# Reading a nanobody interface with an anti-sigma factor antagonist

An arginine projects from a helix of the target, an anti-sigma factor antagonist from Sphaerisporangium. In the starting nanobody's complex, it forms a salt bridge with an aspartate of the binder, while a threonine and a tyrosine rest against it. The site also includes a nonpolar stretch of helix, a strand and a pair of histidines.

Target sequence: MVYPARETGLEIQQRHVGACTVVEIAGELDMYAVPRLRATLDLALKARRPPCLVLDLGRAAFCDSLGLGLLVSTLNRVREAGGRLALVVGPGMISRLLAITNLDHHFETYATCEEAVAVVEAA

Starting nanobody: EVQLVESGGGVVQPGRSLRLSCAASGFKFSTYDMHWVRQAPGKGLEWIGNIMYFGKTRYNPSLKSLVTISRDDSTNTLYLQMNSLRAEDTAIYYCAKEALPVEDGYIYYYLDYWGKGTLVTVSS

This is the structural model for those sequences.
């Protein structure tokens, strides 16, 4: 079945910083965004072994239950591969969503991408 | 099969320190968050704290100054250091493995395997 892509402000960018892959997400992380982000993360997980992954959510405006599910599934995949995952979250709705759902107890989070890369790469 | 075996319990005097160990086998220890939980006689379970796979710790606020959790992934061992022990710290101490499965977009969280526990008795 083919479903037309929703035209939104969603942007996904991937780059490498040392041993880490940084995936930057801007816009809404919902059912329309999840397939694109999953495809990007699949490639990122194959690019380095063990994976060193930073998901920069500093410009993400919204995340629903499907988006959260993808974040947790990605954490599980990274851990199974012996790697490390960090999230970049600023003050706002995503950090509060992680706290309300108690997911903040499971993710390594930083305020800036520079902090996240420095810690995860040094590991 | 997953196994968690606590050790290091026993009788200690008030004010002393004690280090408990949890030997893990049957799973890839280094990739899981691990927890310590205790149960005093006649009381319910009390969460002590956890240590994430990358080493960050969280503690029950009422116990934070008294306990330290650490892990050694090279020996598959989880530790609980307890200081300034009091009679109220008498309990069975358990280590537990965390599970965080995702099914059809729903996130589930629970402690799926527990050790049999080690008894700590604080008495003069």
């Amino acid at each position: 079945m083919v479903y037309p892509a929703r035209e939104t402000g969603l942007e996904i960018q991937q780059r490498h910083v040392g041993a880490c892959t940084v995936v930057e997400i801007a816009g809404e992380l919902d059912m329309y965004a999840v397939p694109r982000l999953r495809a990007t993360l699949d490639l990122a997980l194959k690019a380095r072994r063990p994976p060193c992954l930073v998901l920069d959510l500093g410009r993400a405006a919204f995340c629903d239950s499907l988006g959260l599910g993808l974040l947790v599934s990605t954490l599980n995949r990274v851990r199974e591969a012996g790697g490390r995952l960090a999230l970049v979250v600023g003050p706002g709705m995503i950090s509060r969503l992680l706290a309300i759902t108690n997911l903040d107890h499971h993710f390594e989070t930083y305020a800036t991408c520079e902090e996240a890369v420095a810690v995860v790469e040094a590991a | 099969e997953v196994q968690l075996v606590e050790s290091g319990g026993g009788v200690v005097q008030p004010g002393r320190s004690l280090r408990l160990s949890c030997a893990a086998s049957g799973f890839k220890f280094s990739t899981y968050d691990m927890h310590w939980v205790r149960q005093a006689p006649g009381k319910g379970l009390e969460w002590i704290g956890n240590i994430m796979y990358f080493g960050k710790t969280r503690y029950n606020p009422s116990l934070k100054s008294l306990v330290t959790i650490s892990r050694d992934d090279s020996t598959n061992t989880l530790y609980l250091q307890m200081n300034s022990l009091r009679a109220e710290d008498t309990a069975i101490y358990y280590c537990a493995k965390e599970a965080l499965p995702v099914e059809d977009g729903y996130i589930y969280y629970y402690l799926d395997y527990w050790g049999k526990g080690t008894l700590v008795t604080v008495s003069s």

All structures and outcomes here come from computer prediction, not from laboratory measurement. Each mutant in this ranked series is made from the running best and compared with it. Numbering runs sequentially along each chain and follows no antibody scheme. Mutations are always in the binder, whose binding loops are CDR1, CDR2 and CDR3.

## CDR2 and CDR3 against the helix and strand

Problem: What happens when Y53->Q in CDR2 is combined with V102->L in CDR3?

Solution: The pair is predicted to diminish binding greatly. In the starting design, the binder's Y53 lies against target L75, R79 and R84 and hydrogen-bonds to the backbone of L85, while the binder's V102 touches target V72. The mutant cannot be placed reliably. Losing the broad aromatic ring is a plausible cause, but the two mutations cannot be judged separately.

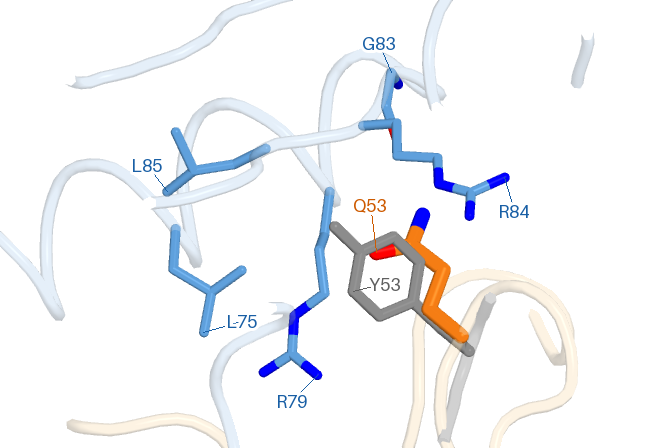
Y53->Q is laid onto the earlier pose near target L75, R79, R84 and L85, with the old side chain gray, the new one orange and target residues blue. Only one of the repeated predictions is pictured each time, with dashes for its possible hydrogen bonds; the text goes by what most predictions agree on, which may be fewer bonds.

Problem: How does F54->M in CDR2 fare?

Solution: It is predicted to be neutral. Methionine lies against target R84 and E108 as phenylalanine does, suggesting that a flexible nonpolar chain can stand in for the ring. Nearby, the binder's M52 trades target H105 for H106 and F107. The starting design remains the running best.

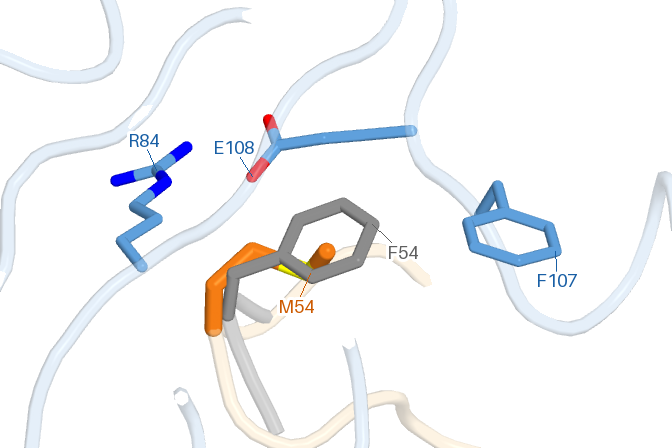
F54->M is shown with target R84, F107 and E108.

Problem: What does L100->V do in CDR3?

Solution: This mutation is predicted to be strongly deleterious. Leucine touches target V72 and H106, and its backbone hydrogen-bonds to target N76. With valine, no dependable arrangement emerges. Valine is also nonpolar, but it is shorter and branches closer to the backbone, so it may fit this space poorly.

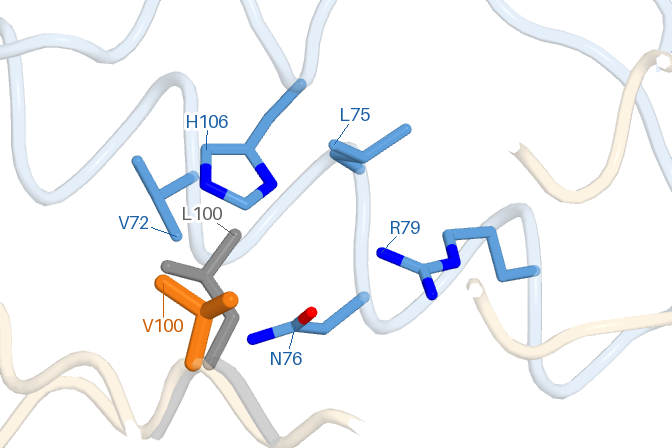
L100->V appears among target V72, L75, N76, R79 and H106.

## Around the target's R79 and R84

Problem: How does the design respond to T31->E in CDR1?

Solution: Binding is predicted to diminish. Threonine rests against target R79, so glutamate might seem to offer a salt bridge, yet the mutant's placement is uncertain. That arginine already pairs with the binder's D33, and target E80 is adjacent, so another negative charge may be unwelcome.

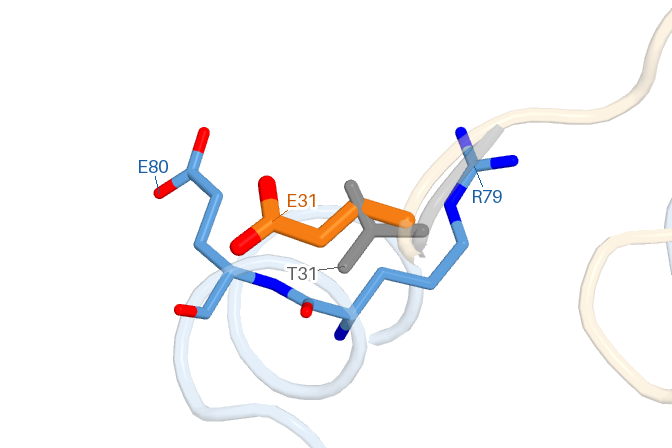
T31->E is drawn beside target R79 and E80.

Problem: What follows from F54->D in CDR2?

Solution: A large loss of binding is predicted. Phenylalanine's contacts with target R84 and E108 give way to a complex with no settled geometry. Since methionine is tolerated, the position probably needs nonpolar bulk. Aspartate lacks that and may also repel target E108.

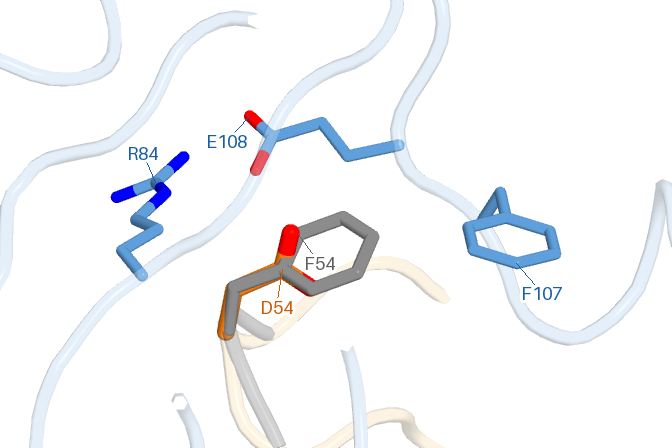
F54->D is overlaid on the earlier pose with target R84, F107 and E108.

Problem: Back in CDR1, what is the effect of T31->N?

Solution: Predicted binding is essentially unchanged. Asparagine stays against target R79 and adds a hydrogen bond to its backbone, while the binder's Y53 loses contact with target R84. An extra hydrogen bond need not bring a net gain, perhaps because polar groups must give up water to form it. The mutation is not kept.

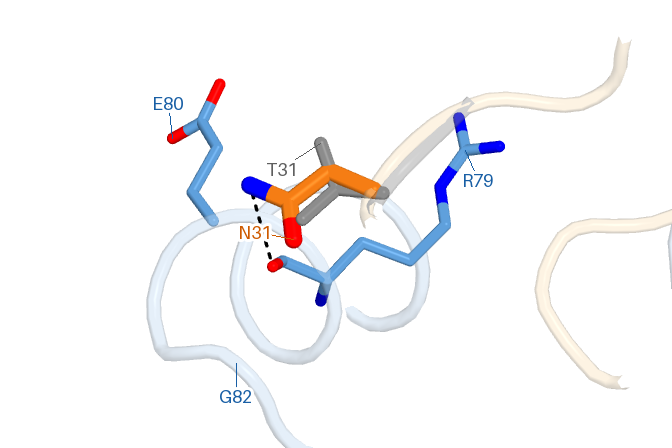
T31->N is shown near target R79, E80 and G82.

## The histidine pair and the surrounding surface

Problem: How do R58->N in CDR2 and L100->I in CDR3 fare together?

Solution: They are predicted to be highly deleterious. Beforehand, the binder's R58 touches and hydrogen-bonds to target H105, and its L100 spans target V72 and H106. Afterwards, no contacts can be trusted. Isoleucine branches near the backbone as valine does, which makes position 100 a suspect, though this mutant does not isolate it.

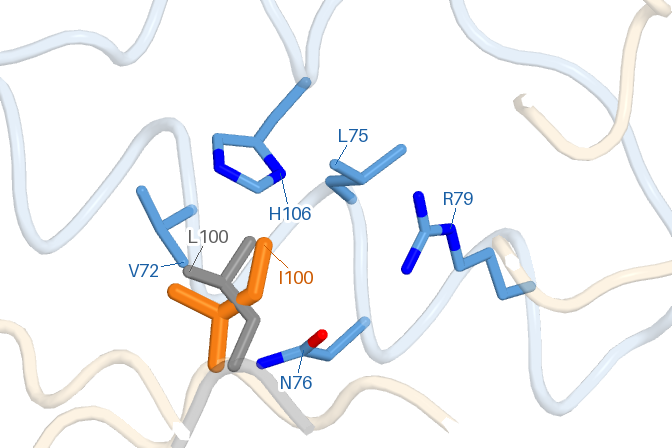
L100->I appears with target V72, L75, N76, R79 and H106.

Problem: What does R58->I do by itself?

Solution: The predicted effect is neutral. Isoleucine gives up the hydrogen bond to target H105 but still leans on that residue. Neither the bond nor the positive charge therefore seems essential.

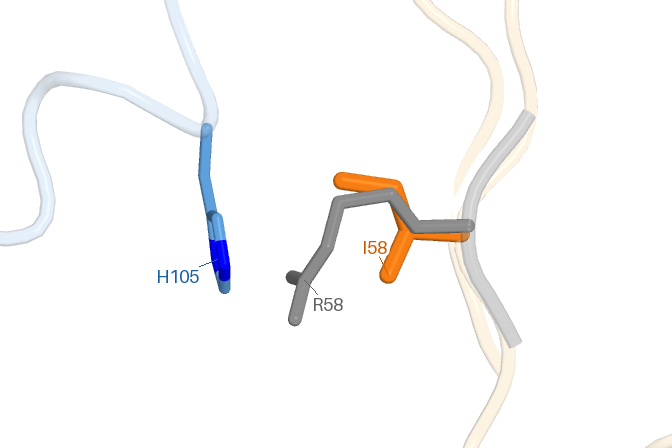
R58->I is drawn next to target H105.

Problem: What happens when CDR3 takes both V102->T and I107->Q?

Solution: Binding is predicted to stay about level. Threonine only grazes target V72, valine's former partner. Isoleucine's contacts with target L68, G69, V72 and L103 disappear, and glutamine merely brushes target T101, N102 and H106.

The binder also shifts. Its T31 gains contacts with target R79 and E80, and its L100 moves from target V72 to N76, while its M52 leaves target H105 and its E98 loses a hydrogen bond to target H106. The gains may offset the losses. Neither mutation is carried forward.

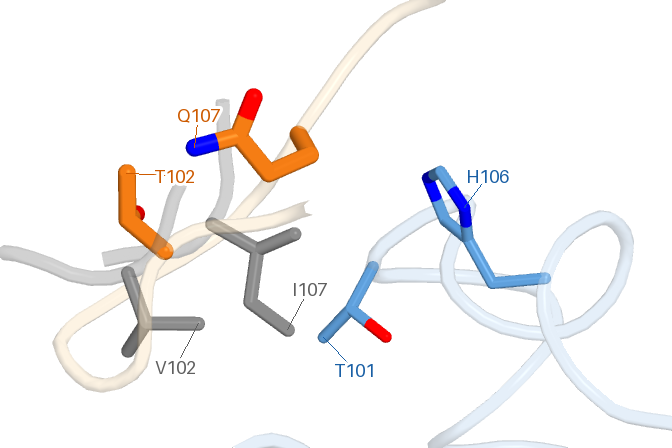
I107->Q and V102->T are shown with target T101 and H106, with the old binder laid onto the new pose.

Problem: How does Y53->K in CDR2 compare with the running best?

Solution: It is predicted to diminish binding sharply. No convincing pose replaces the one in which tyrosine meets target L75, R79, R84 and L85. Lysine lacks the flat ring and would bring positive charge near two target arginines, and either could explain the loss. This single mutation shows that position 53 matters in its own right.

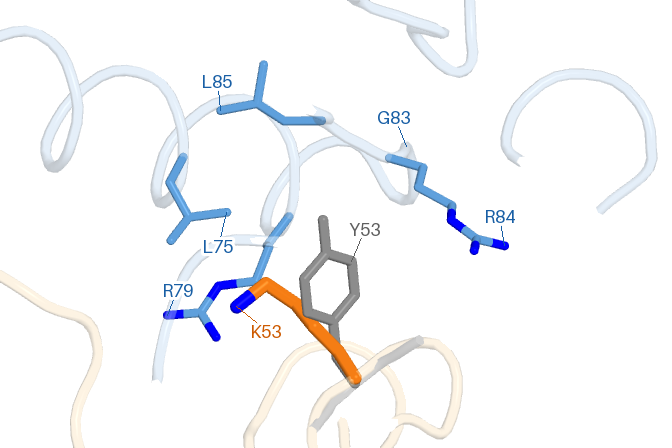
Y53->K is overlaid on the earlier pose among target L75, R79, R84 and L85.

Problem: What comes of R58->Y in the same loop?

Solution: This mutation is predicted to be neutral. Tyrosine keeps the contact with target H105 without arginine's hydrogen bond, and the binder's M52 gains contact with target H106. Quite different side chains can apparently cover H105. The running best is still the starting design.

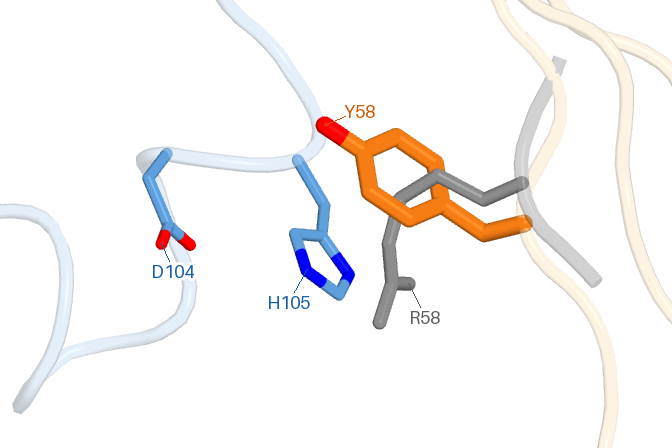
R58->Y appears beside target D104 and H105.

## CDR1 and its neighbouring loops

Problem: What is the effect of Y32->Q in CDR1?

Solution: It is predicted to boost binding, and this mutant becomes the running best. Tyrosine only skims target R79, and glutamine has no consistent partner on the target, so the contacts do not explain the gain.

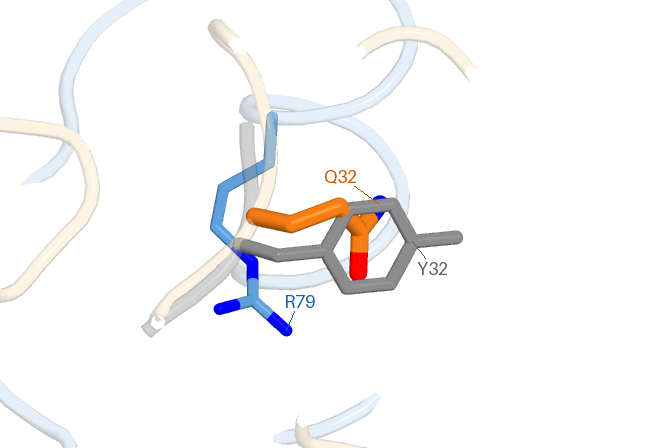
Y32->Q is drawn with target R79.

Problem: With Q32 in the binder, how do Y53->K and R58->D in CDR2 fare?

Solution: Together they are predicted to be severely deleterious. The mutant has no reliable placement after losing both the tyrosine against target L75, R79 and R84 and the arginine against target H105. Y53->K alone causes a large predicted loss in the starting design, so little can be concluded about aspartate at 58.

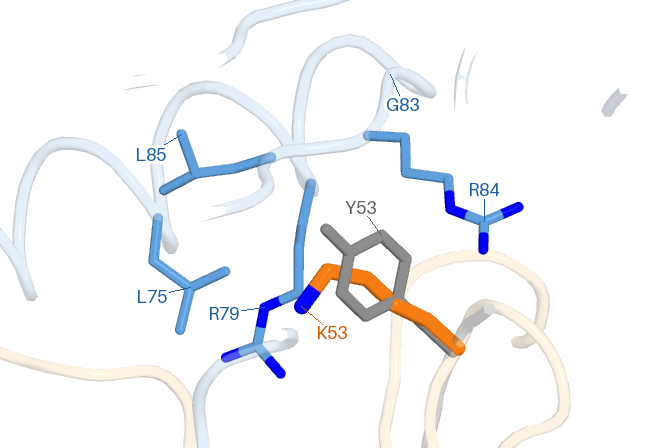
Y53->K is laid onto the earlier pose beside target L75, R79, R84 and L85.

Problem: What does F29->V do in CDR1?

Solution: The mutation is predicted to be beneficial, and V29 joins Q32 in the running best. Neither side chain at 29 makes lasting contact with the target, and the binder's T31 loses its firm contact with target R79. A smaller residue may change how the loop sits, but the contacts offer no direct explanation.

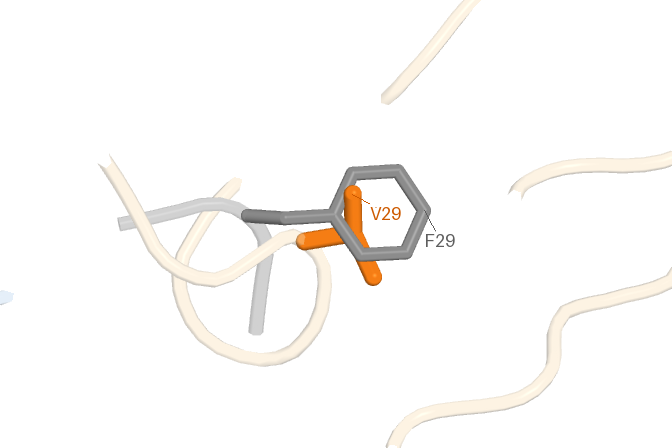
F29->V is shown with no target residue close enough to draw.

Problem: How does T31->Y fare in this version of CDR1?

Solution: Little change in binding is predicted. Threonine now makes only glancing contact with target R79 and G82. Tyrosine settles against G82, while the binder's V102 loses contact with target S73. There seems to be room for a ring but no net reward, and T31 stays.

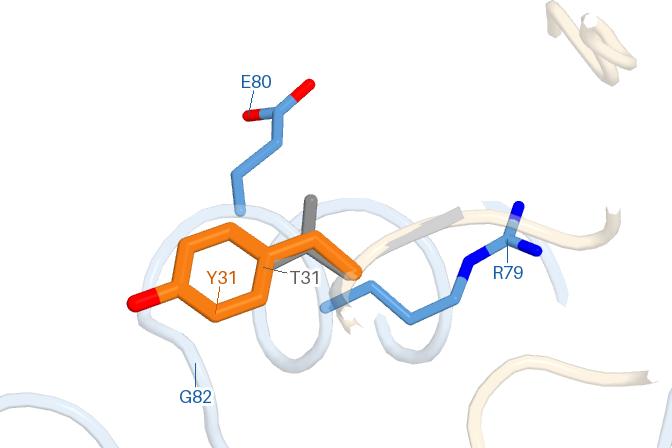
T31->Y appears near target R79, E80 and G82.

Problem: What does F54->D do now that the binder carries V29 and Q32?

Solution: Once again, it is predicted to diminish binding greatly. Without phenylalanine against target R84 and E108, the binder finds no well-defined position. The CDR1 mutations evidently do not make a short, acidic side chain acceptable here.

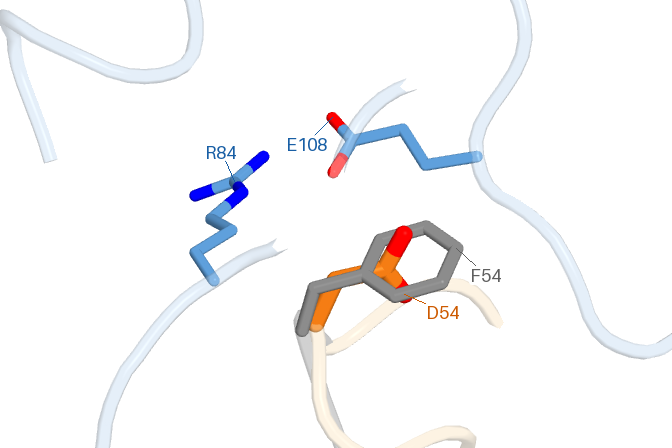
F54->D is overlaid on the earlier pose with target R84 and E108.

Problem: What happens when Q32->Y in CDR1 accompanies Y109->V in CDR3?

Solution: The pair is predicted to boost binding, and both mutations enter the running best. Glutamine at this stage only brushes target R79 and E80, whereas the restored tyrosine lies against E80 and hydrogen-bonds to it. The binder's T31 also gains contact with E80, and valine at 109 keeps the contact with target H106.

The new hydrogen bond may help, but neither mutation is isolated. Removing Y32 is favored in the starting design, so its value may depend on the surrounding residues.

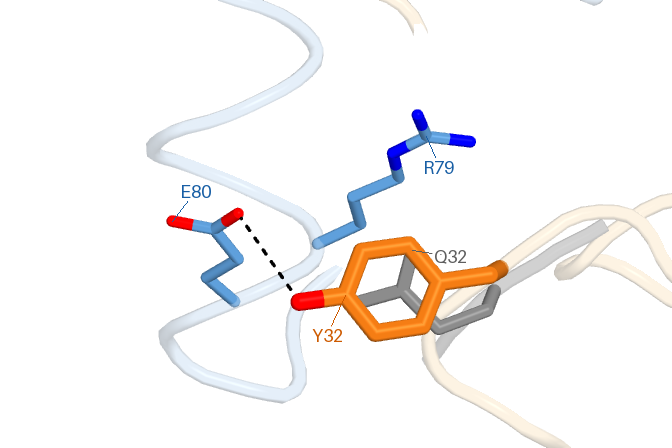
Q32->Y is drawn beside target R79 and E80.

Problem: How does the design respond to L100->Y in CDR3?

Solution: This is predicted to be strongly deleterious, so leucine stays. Tyrosine lies against target N76 and R79, giving up leucine's contacts with V72 and H106 and its backbone hydrogen bond to N76. The binder's P101 now bonds to N76, and its E103 replaces its V102 against target G69. Target E80 loses both its contact with the binder's T31 and its hydrogen bond to Y32. The ring is probably too large for leucine's space.

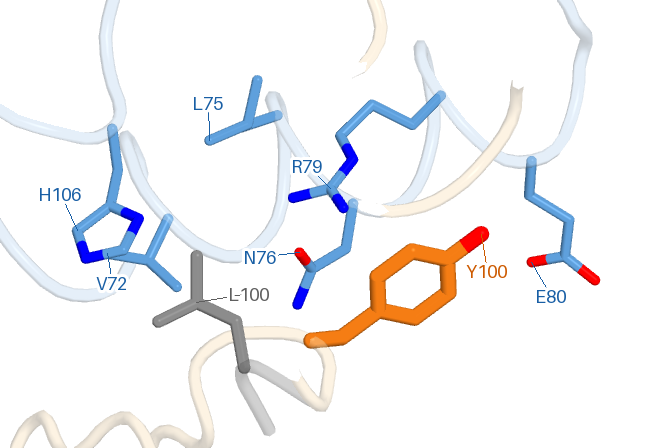
L100->Y appears among target V72, N76, R79, E80 and H106.

## The interface as a whole

The overall best design carries F29->V and Y109->V, with position 32 back at tyrosine. It is predicted to bind far better than the start, and its modelled interface is moderately confident.

Final nanobody: EVQLVESGGGVVQPGRSLRLSCAASGFKVSTYDMHWVRQAPGKGLEWIGNIMYFGKTRYNPSLKSLVTISRDDSTNTLYLQMNSLRAEDTAIYYCAKEALPVEDGYIYVYLDYWGKGTLVTVSS

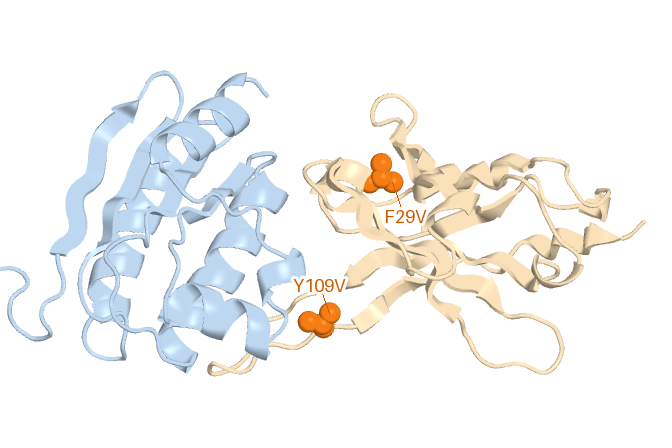
The final complex shows the target in pale blue and the binder in pale orange, with the side chains from F29->V and Y109->V as orange spheres.

The predictions favor an interface built on the binder's positions 53, 54 and 100. Tyrosine suits 53, where it covers target L75, R79 and R84 and bonds to the L85 backbone. Position 54 takes a sizeable nonpolar residue, phenylalanine or methionine, against target R84 and E108. At 100, leucine's shape appears to matter for reaching target V72 and H106. The binder's D33 and E98 add polar links to target R79 and H106, though neither is tested by mutation.

Elsewhere the predictions allow more freedom. Binder position 58 accepts arginine, isoleucine or tyrosine, 31 accepts threonine, asparagine or tyrosine, and 102 and 107 tolerate a polar pair with a shift in pose. Valine is favored at 29, and at 109 when paired with Y32. The predictions argue against glutamate at 31, lysine at 53, aspartate at 54, and valine or tyrosine at 100.